# Substitutions in a nanobody against a Roseobacter DUF4123 protein

The target was a DUF4123 domain-containing protein from Roseobacter.

Target sequence: MSNDLASLFPHDPVKAQRDDRLRTLLFDLPDTADGDPIRSYLLLDAAAAPEIATYALAFPEPASCLFDGDAYEDLADVAPWVIQIDPFGDALDWYLDRGWGQNWGVFVQTALPLARLKTRLKSHLYVSSEDQGKMFFKFYRPRTLRDYLHAFEPEQLSNFFFKLEAYVVEGADVNEAMKFSCDTEGSLLRETLNLRPDA

Starting nanobody, numbered sequentially along the chain: QVQLQESGGGLVQAGGSLRLSCAASRSTSRYFDVNWYRQPPGMQRELVATINLFGDTNYADSVKGRFTISRDRARNTVYLQMNSLKPEDTGVYYCNAEDYDFRSDTIDSYWGQGTQVTVSS

The two are predicted to dock like this:
């Protein structure tokens, strides 16, 4: 009688609907204009929860820390980590169960393979300001993306999104996602996506 | 609270060399970008050299090729090696650390009290 505990506890249909909508947003993607397939990657802030650095390399999915060398050795437990996710892979399941709505990280949509994506993302950790010189930019935090991208000049935005199609991030409400992208003129495009259309 | 102490300033003839040190009071060098500024007499403070947490360096044009910034993580100290010194390098040199607290959204900035460099012609 207890050989299937999952059948004894009803699943959360609200969470299931949210997860299905997120999977569609993340994986039902067009090719680039050049015909290259676009993938979704999960970019996590290890400082948000101790389990992130513990599990970042524990899944079958390819993953990498954005820090290398001495910075990796010293800071991996608070660093940004990127994971190549599958629609029904263990890494995405873990994140949807534990991390969504918890300010753990963002999704990045790109045709770049993981190694090239890592190099590109590293180049965004320091951004230039004509008034203040360089600034460390924690773009891998949902609140930071929501709060600061609008302040970038068009050239800065075009550079930030070069070879990166979009960022998808939790909204202020767990039933919303936000998608950020950049048009050809360097203007920020922002969409709010309802994860509970039946409510 | 981080405390920064500069040392290594002094009087030197043009063409000479000095090495400035910026020592931090705690094991904070793993989280800090470190910057050297200078304030020439009667002028505003200006950026001279930077080293970020990855070890990437940047220099003001007026000092490129003459100054080198480096970090010794074991001693919790950042150095500014100043070669081929000119009278226009005269000023008070300050180290500044920007603490990017990776567990919060805060950036704290710490300044040393400065060390005088005087380059005689």
């Amino acid at each position: 009688m207890s050989n299937d505990l999952a059948s004894l506890f009803p699943h959360d249909p609200v969470k299931a609907q949210r997860d299905d909508r997120l999977r569609t947003l993340l994986f039902d993607l067009p090719d680039t204009a050049d015909g290259d397939p676009i993938r979704s990657y999960l970019l996590l802030d290890a400082a948000a929860a101790p389990e992130i650095a513990t599990y970042a390399l524990a899944f079958p999915e390819p993953a990498s820390c954005l820090f290398d060398g001495d910075a990796y050795e010293d800071l991996a437990d608070v660093a940004p980590w990127v994971i190549q996710i599958d629609p029904f892979g263990d890494a995405l399941d873990w994140y949807l169960d534990r991390g969504w709505g918890q300010n753990w990280g963002v999704f990045v949509q790109t045709a770049l393979p993981l190694a090239r994506l890592k190099t590109r993302l590293k180049s965004h950790l320091y951004v230039s300001s004509e008034d203040q010189g360089k600034m460390f930019f924690k773009f891998y935090r949902p609140r930071t993306l929501r709060d600061y991208l609008h302040a970038f000049e068009p050239e800065q935005l075009s550079n930030f999104f070069f070879k990166l199609e979009a960022y998808v991030v939790e909204g202020a409400d767990v039933n919303e996602a936000m998608k950020f992208s950049c048009d050809t003129e360097g203007s920020l495009l922002r969409e709010t996506l309802n994860l509970r259309p039946d409510a | 609270q981080v405390q920064l102490q500069e040392s290594g300033g002094g009087l030197v003839q043009a063409g000479g060399s000095l090495r400035l040190s910026c020592a931090a009071s705690r094991s904070t060098s793993r989280y800090f970008d470190v910057n050297w500024y200078r304030q020439p007499p009667g002028m505003q403070r200006e950026l001279v050299a930077t080293i970020n947490l990855f070890g990437d360096t940047n220099y003001a044009d007026s000092v490129k090729g003459r100054f080198t910034i480096s970090r010794d993580r074991a001693r919790n100290t950042v150095y500014l090696q100043m070669n081929s010194l000119k009278p226009e390098d005269t000023g008070v040199y300050y180290c500044n650390a920007e603490d990017y607290d990776f567990r919060s959204d805060t950036i704290d900035s710490y300044w040393g009290q400065g060390t005088q460099v005087t380059v005689s012609s």

All structures and outcomes described here were predicted by a model, and none was measured.

## Step 1: N52→G and S104→D

N52→G in CDR2 and S104→D in CDR3 made predicted binding much weaker. N52 had rested against target Y126, while S104 made backbone hydrogen bonds with target K138 and R141. The variant could not be placed reliably, so neither substitution could be singled out, and the starting design remained the parent sequence.

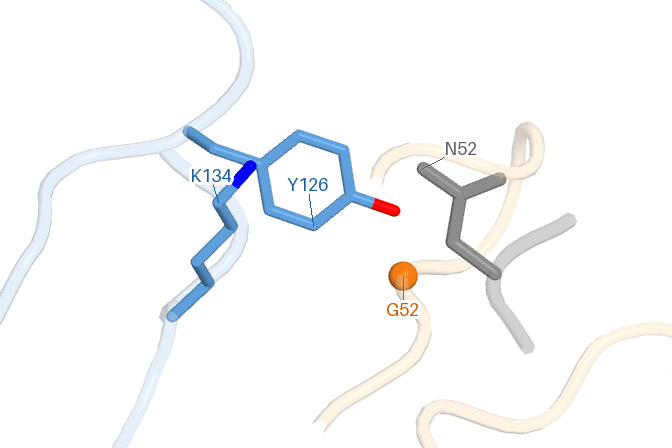
N52→G near target Y126 and K134, with the old side chain in gray, the new in orange and target residues in blue. In every panel, a dashed line is a polar contact in that particular model; the discussion ignores those that don't recur across predictions.

## Step 2: D33→W and R103→W

With D33→W in CDR1 and R103→W in CDR3, the design came out far behind in the prediction. D33 had hydrogen-bonded to target Y126, and R103 had formed a salt bridge with target D77. No dependable pose emerged, perhaps because two bulky rings replaced charged groups.

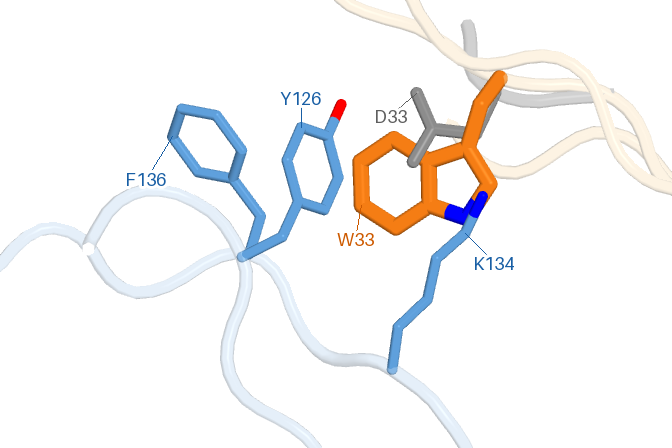
D33→W laid onto the earlier pose, with target Y126, K134 and F136.

## Step 3: R30→K and R103→W

Combining R30→K in CDR1 with R103→W was predicted to be very harmful. R30 had lain against target D74 and L75, and the binding position now became uncertain. Since lysine preserves the charge, suspicion fell on the recurring W103, though it was never tested alone.

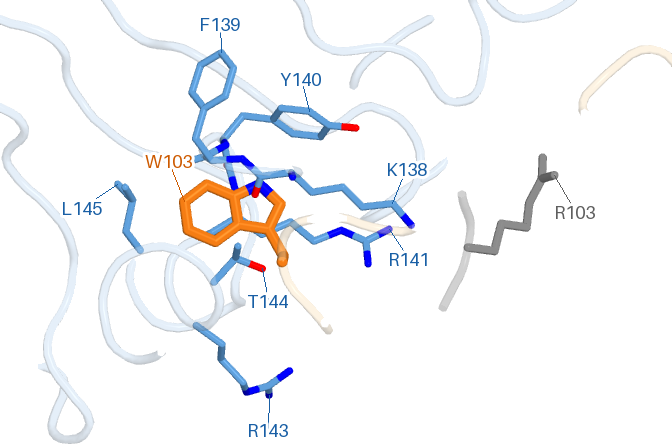
R103→W laid onto the earlier pose, with target residues including K138, Y140 and R141.

## Step 4: F32→L and D108→T

F32→L in CDR1 and D108→T in CDR3 improved predicted binding, and both entered the parent sequence. F32 had lacked a stable contact, whereas L32 packed against target F136 and made a backbone hydrogen bond with target Y126. Binder S29 also reached target D70, although binder F54 and Y100 lost contact with target A71 and F136, respectively.

The smaller leucine may have let CDR1 settle closer. Position 108 had no lasting contact either way, but an indirect contribution remained possible.

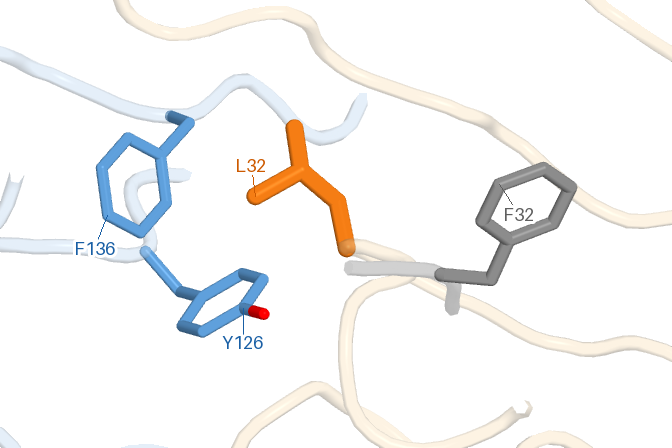
F32→L with target Y126 and F136, the old binder laid onto the new pose.

## Step 5: S27→L and N52→Y

The variant carrying S27→L in CDR1 and N52→Y was expected to be a weaker binder. Leucine has no hydroxyl, and S27's hydrogen bond to target D74 disappeared. Y52 touched target K134 as well as Y126, but binder L32 lost its backbone bond to Y126. Contacts gained elsewhere apparently did not compensate.

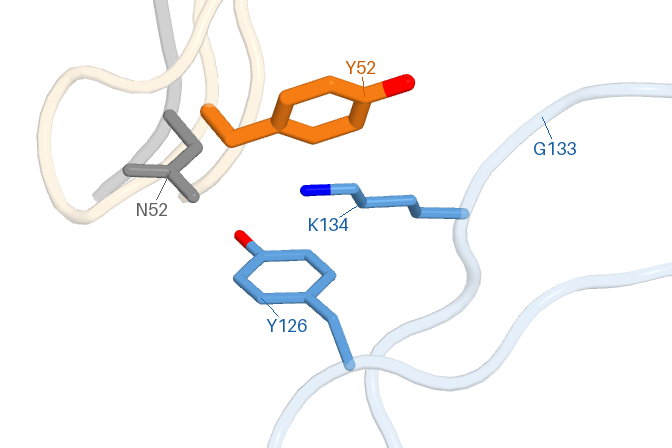
N52→Y beside target Y126, G133 and K134.

## Step 6: R30→E and R103→K

Predicted binding dropped sharply with R30→E and R103→K, and no trustworthy pose was found. R30 had touched target L75, and R103 had met target D77 and V78. Glutamate may have been repelled by nearby target D74, while lysine keeps arginine's charge but lacks its broad hydrogen-bonding group.

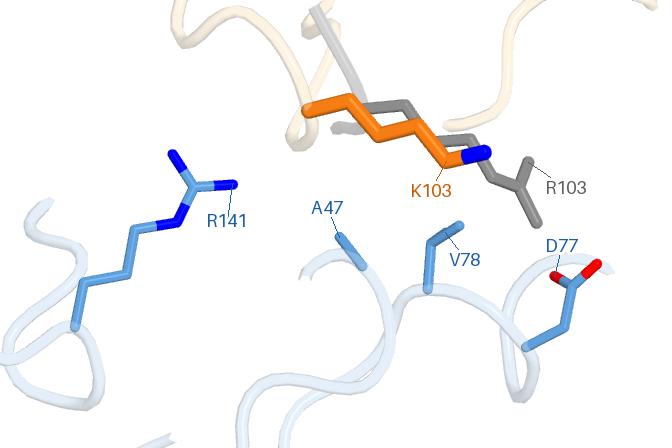
R103→K with target A47, D77, V78 and R141.

## Step 7: Y31→F and F54→L

Y31→F in CDR1 and F54→L in CDR2 came out ahead in the prediction and were carried forward. Neither ring at 31 held a steady contact. L54 kept the phenylalanine's packing against target F67, L125 and Y126 and added target K122. A branched aliphatic side chain may have suited this largely hydrophobic patch better, although the pairing left the credit uncertain.

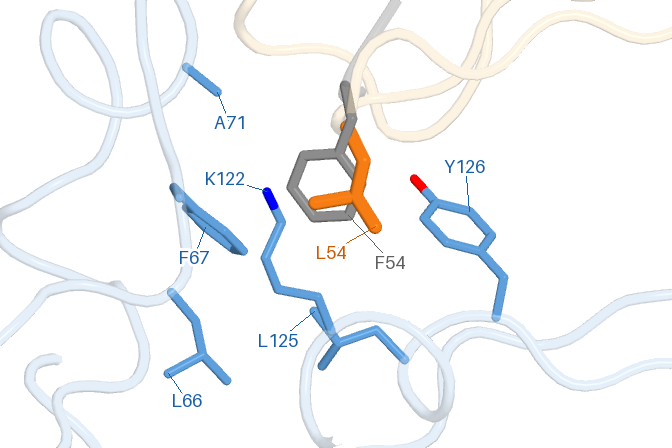
F54→L among target F67, K122, L125 and Y126.

## Step 8: L32→W and T50→D

L32→W with T50→D in CDR2 greatly reduced predicted binding. W32 retained leucine's contacts and added target K134 and M135. D50 formed a salt bridge with K134, which threonine had only grazed. These gains did not explain the result, though crowding or the cost of burying a charge might have.

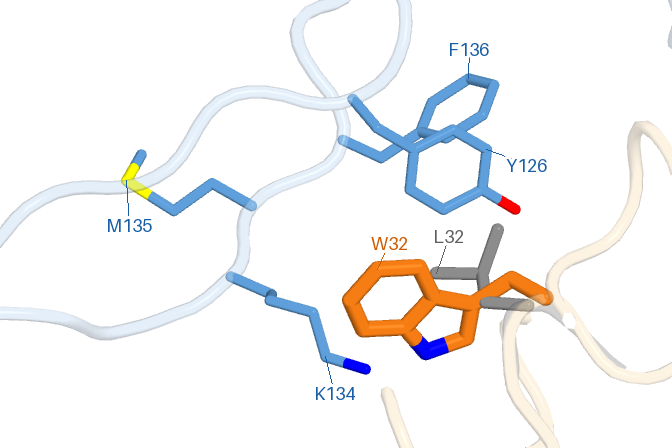
L32→W against target Y126, K134, M135 and F136.

## Step 9: R30→G and L32→S

After R30→G and L32→S, the design was expected to be a far weaker binder. Glycine gave up R30's hydrogen bond to the backbone of target D74 and its packing on D74 and L75. S32 lost target F136 and only brushed Y126. Binder S27 and S29 also lost their contacts, suggesting that the smaller residues loosened much of CDR1.

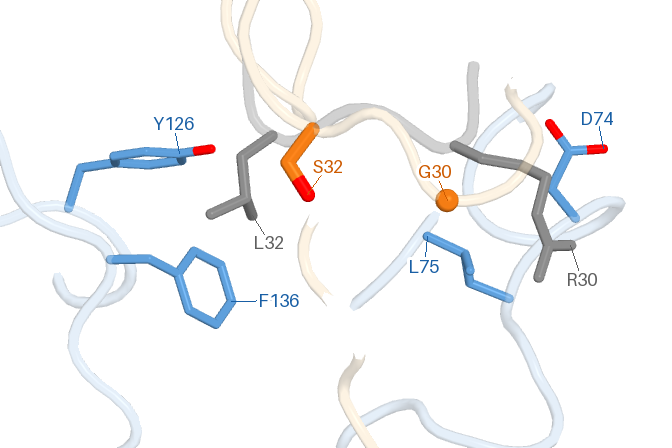
R30→G and L32→S with target D74, L75, Y126 and F136.

## Step 10: L32→I and F102→Y

L32→I and F102→Y in CDR3 left the design well behind in the prediction. I32 lost leucine's hold on target Y126 and F136. F102 had nestled among target F67, V78 and F136, with a backbone hydrogen bond to R141. Y102 instead lay against target D45, A47 and A48, hydrogen-bonding to D45, and binder R103 lost its salt bridge. The added hydroxyl may have been a poor match for the original hydrophobic site.

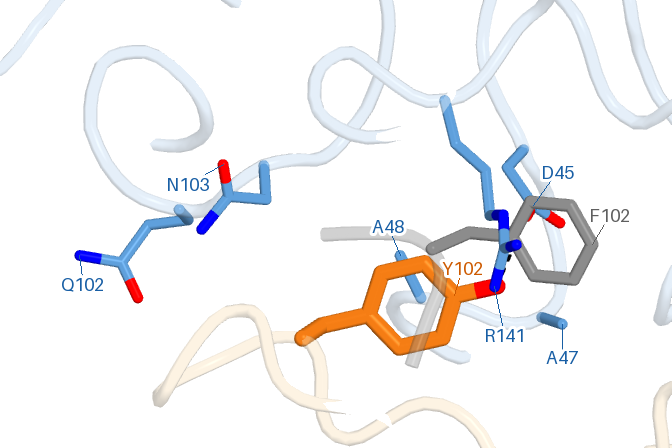
F102→Y with target D45, A47, A48 and R141, the old binder laid onto the new pose.

## Step 11: L32→V and L54→A

Predicted binding was much weaker with L32→V and L54→A, and the complex could not be modelled with confidence. The two leucines had covered target F136 and the patch around F67 and L125. Shortening both probably removed too much hydrophobic packing.

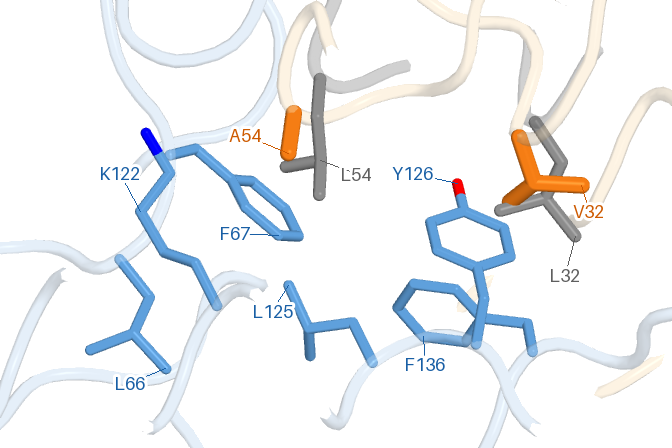
L32→V and L54→A with target F67, L125, Y126 and F136.

## Step 12: R30→A and R103→G

R30→A and R103→G were together predicted to be harmful. A30 still touched target D74 and L75 but could not hydrogen-bond as arginine had. G103 lost the salt bridge to target D77 and the packing on V78. The drop was smaller than in the steps with tryptophan or lysine at 103, so losing that salt bridge probably did not account for those results by itself.

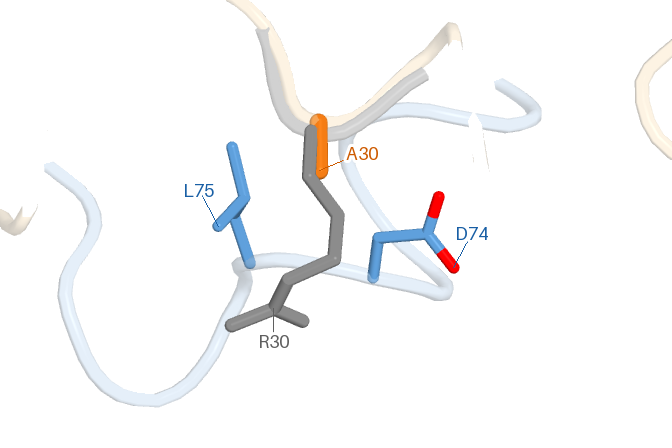
R30→A beside target D74 and L75.

## Step 13: S29→Y and Y100→F

With S29→Y in CDR1 and Y100→F in CDR3, predicted binding was reduced. Y29 lost serine's contact with target D70. F100 lay against target F136 and gave up tyrosine's hydrogen bond and packing with K138. Binder S27 and L32 lost their contacts too, hinting that CDR1 had been disturbed.

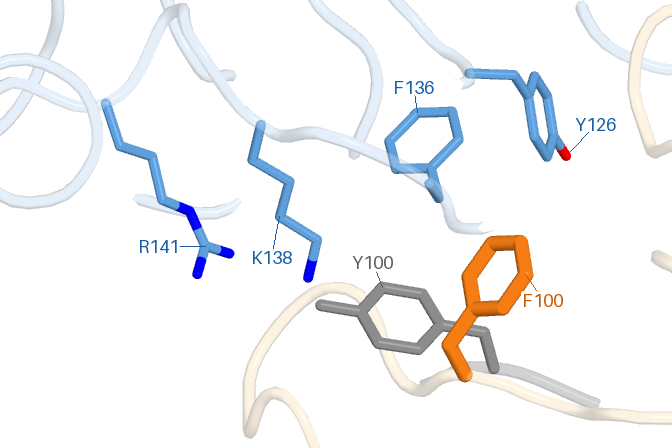
Y100→F with target Y126, F136, K138 and R141.

## Step 14: L53→P and Y100→N

L53→P in CDR2 and Y100→N came out far behind in the prediction. L53 had packed against target F67, A71 and L75 and made a backbone hydrogen bond with Y126. Proline, which is rigid and has no backbone NH, made only glancing contacts. N100 exchanged target K138 for F136, the pose moved, and several CDR1 contacts vanished.

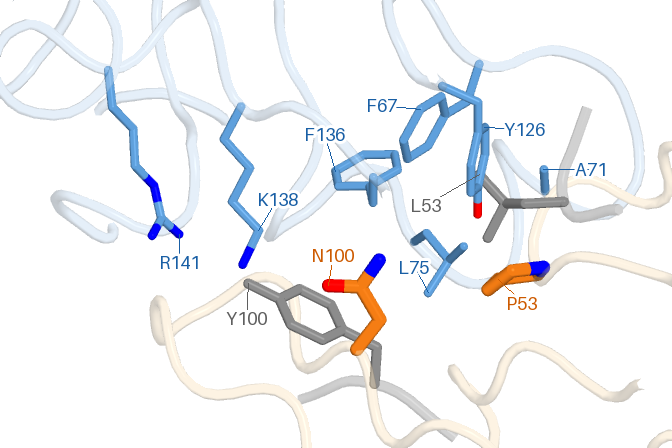
L53→P and Y100→N with target F67, A71, L75, Y126, F136 and K138.

## Step 15: L54→F and Y100→N

Pairing L54→F with Y100→N gave weaker predicted binding. F54 touched target A71 in place of K122. N100 kept a hydrogen bond to target K138 without tyrosine's packing, and binder R30 lost target D74. Because N100 appeared here with a milder penalty, P53 had probably contributed to the previous step's larger drop.

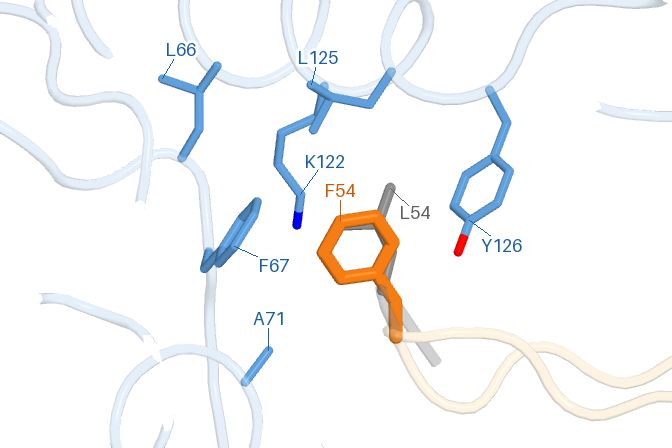
L54→F among target F67, A71, K122, L125 and Y126.

## Step 16: T28→V and Y100→M

T28→V in CDR1 and Y100→M were predicted to be helpful as a pair, and both joined the parent sequence. Position 28 had no stable contact before or after. M100 gave up the hydrogen bond to target K138 but packed against both K138 and F136. Binder F102 gained target L75, and binder D105 gained a salt bridge with K138.

Flexible methionine may have spanned the aromatic ring and lysine's hydrocarbon stem while leaving the lysine's charge available to D105.

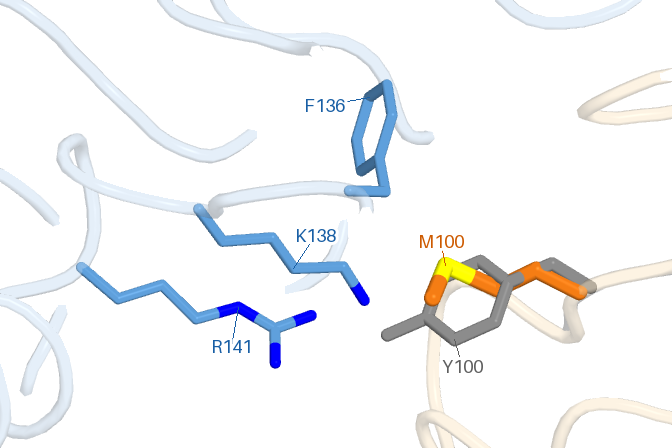
Y100→M with target F136, K138 and R141.

## Step 17: D33→V and N52→W

D33→V and N52→W weakened predicted binding and were not kept. Valine removed D33's salt bridge with target K134. W52 kept contact with target Y126 and added K134, but that packing apparently could not replace the charge pair.

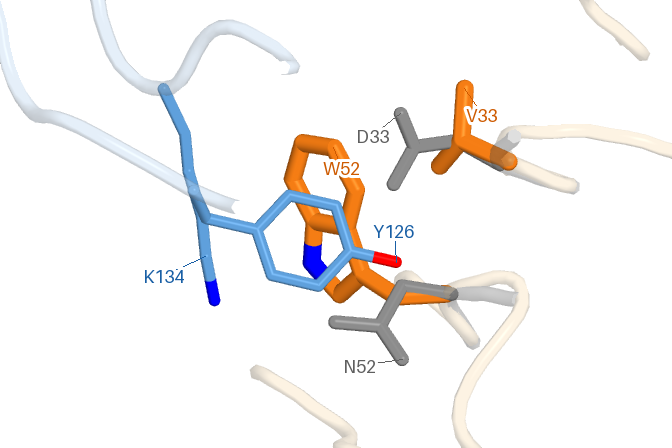
N52→W and D33→V beside target Y126 and K134.

## The final design

The best design came from step 16 and carried T28→V, Y31→F, F32→L, F54→L, Y100→M and D108→T. Its interface was modelled with confidence, and it was expected to be a much stronger binder than the starting nanobody.

Final sequence: QVQLQESGGGLVQAGGSLRLSCAASRSVSRFLDVNWYRQPPGMQRELVATINLLGDTNYADSVKGRFTISRDRARNTVYLQMNSLKPEDTGVYYCNAEDMDFRSDTITSYWGQGTQVTVSS

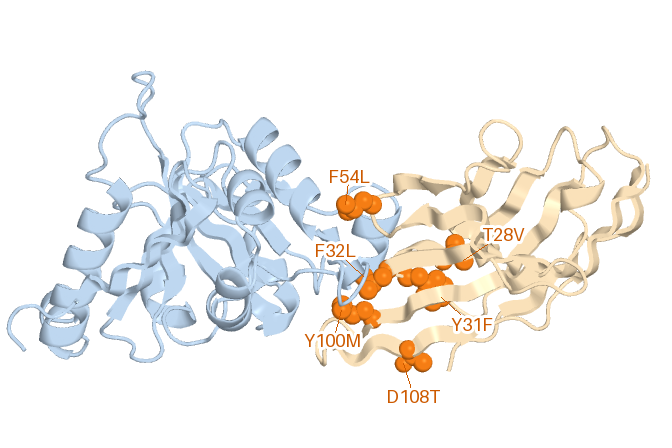
The final complex, with the target in pale blue, the binder in pale orange and the substituted side chains as orange spheres.

## What this target wants from a binder

The predictions favored a hydrophobic center. Binder L53 and L54 covered target F67, A71, L75, L125 and Y126, while binder F102 packed against F67, L75, V78 and F136. Leucine at 32 and methionine at 100 also met target F136. Backbone hydrogen bonds tied binder 32 and 53 to target Y126, and binder 102 to target R141.

Around that center, they favored polar and charged partners. Binder S27, S29, R30 and framework R73 faced the acidic stretch at target D70 and D74. Binder D33 paired with target K134, and binder D105 with K138 and R141. The small N52 stayed against target Y126, and R103 against target V78, though without its earlier salt bridge.

The predictions disfavored variants that replaced L32, R30 or R103, shrank L54 to alanine, or introduced P53, Y102 or bulky residues at 27, 29, 33 or 52. Substitutions always came in pairs, so these individual preferences remained inferences. Extra contacts alone did not ensure stronger predicted binding, and the favored designs combined well-fitting hydrophobic side chains with complementary charges.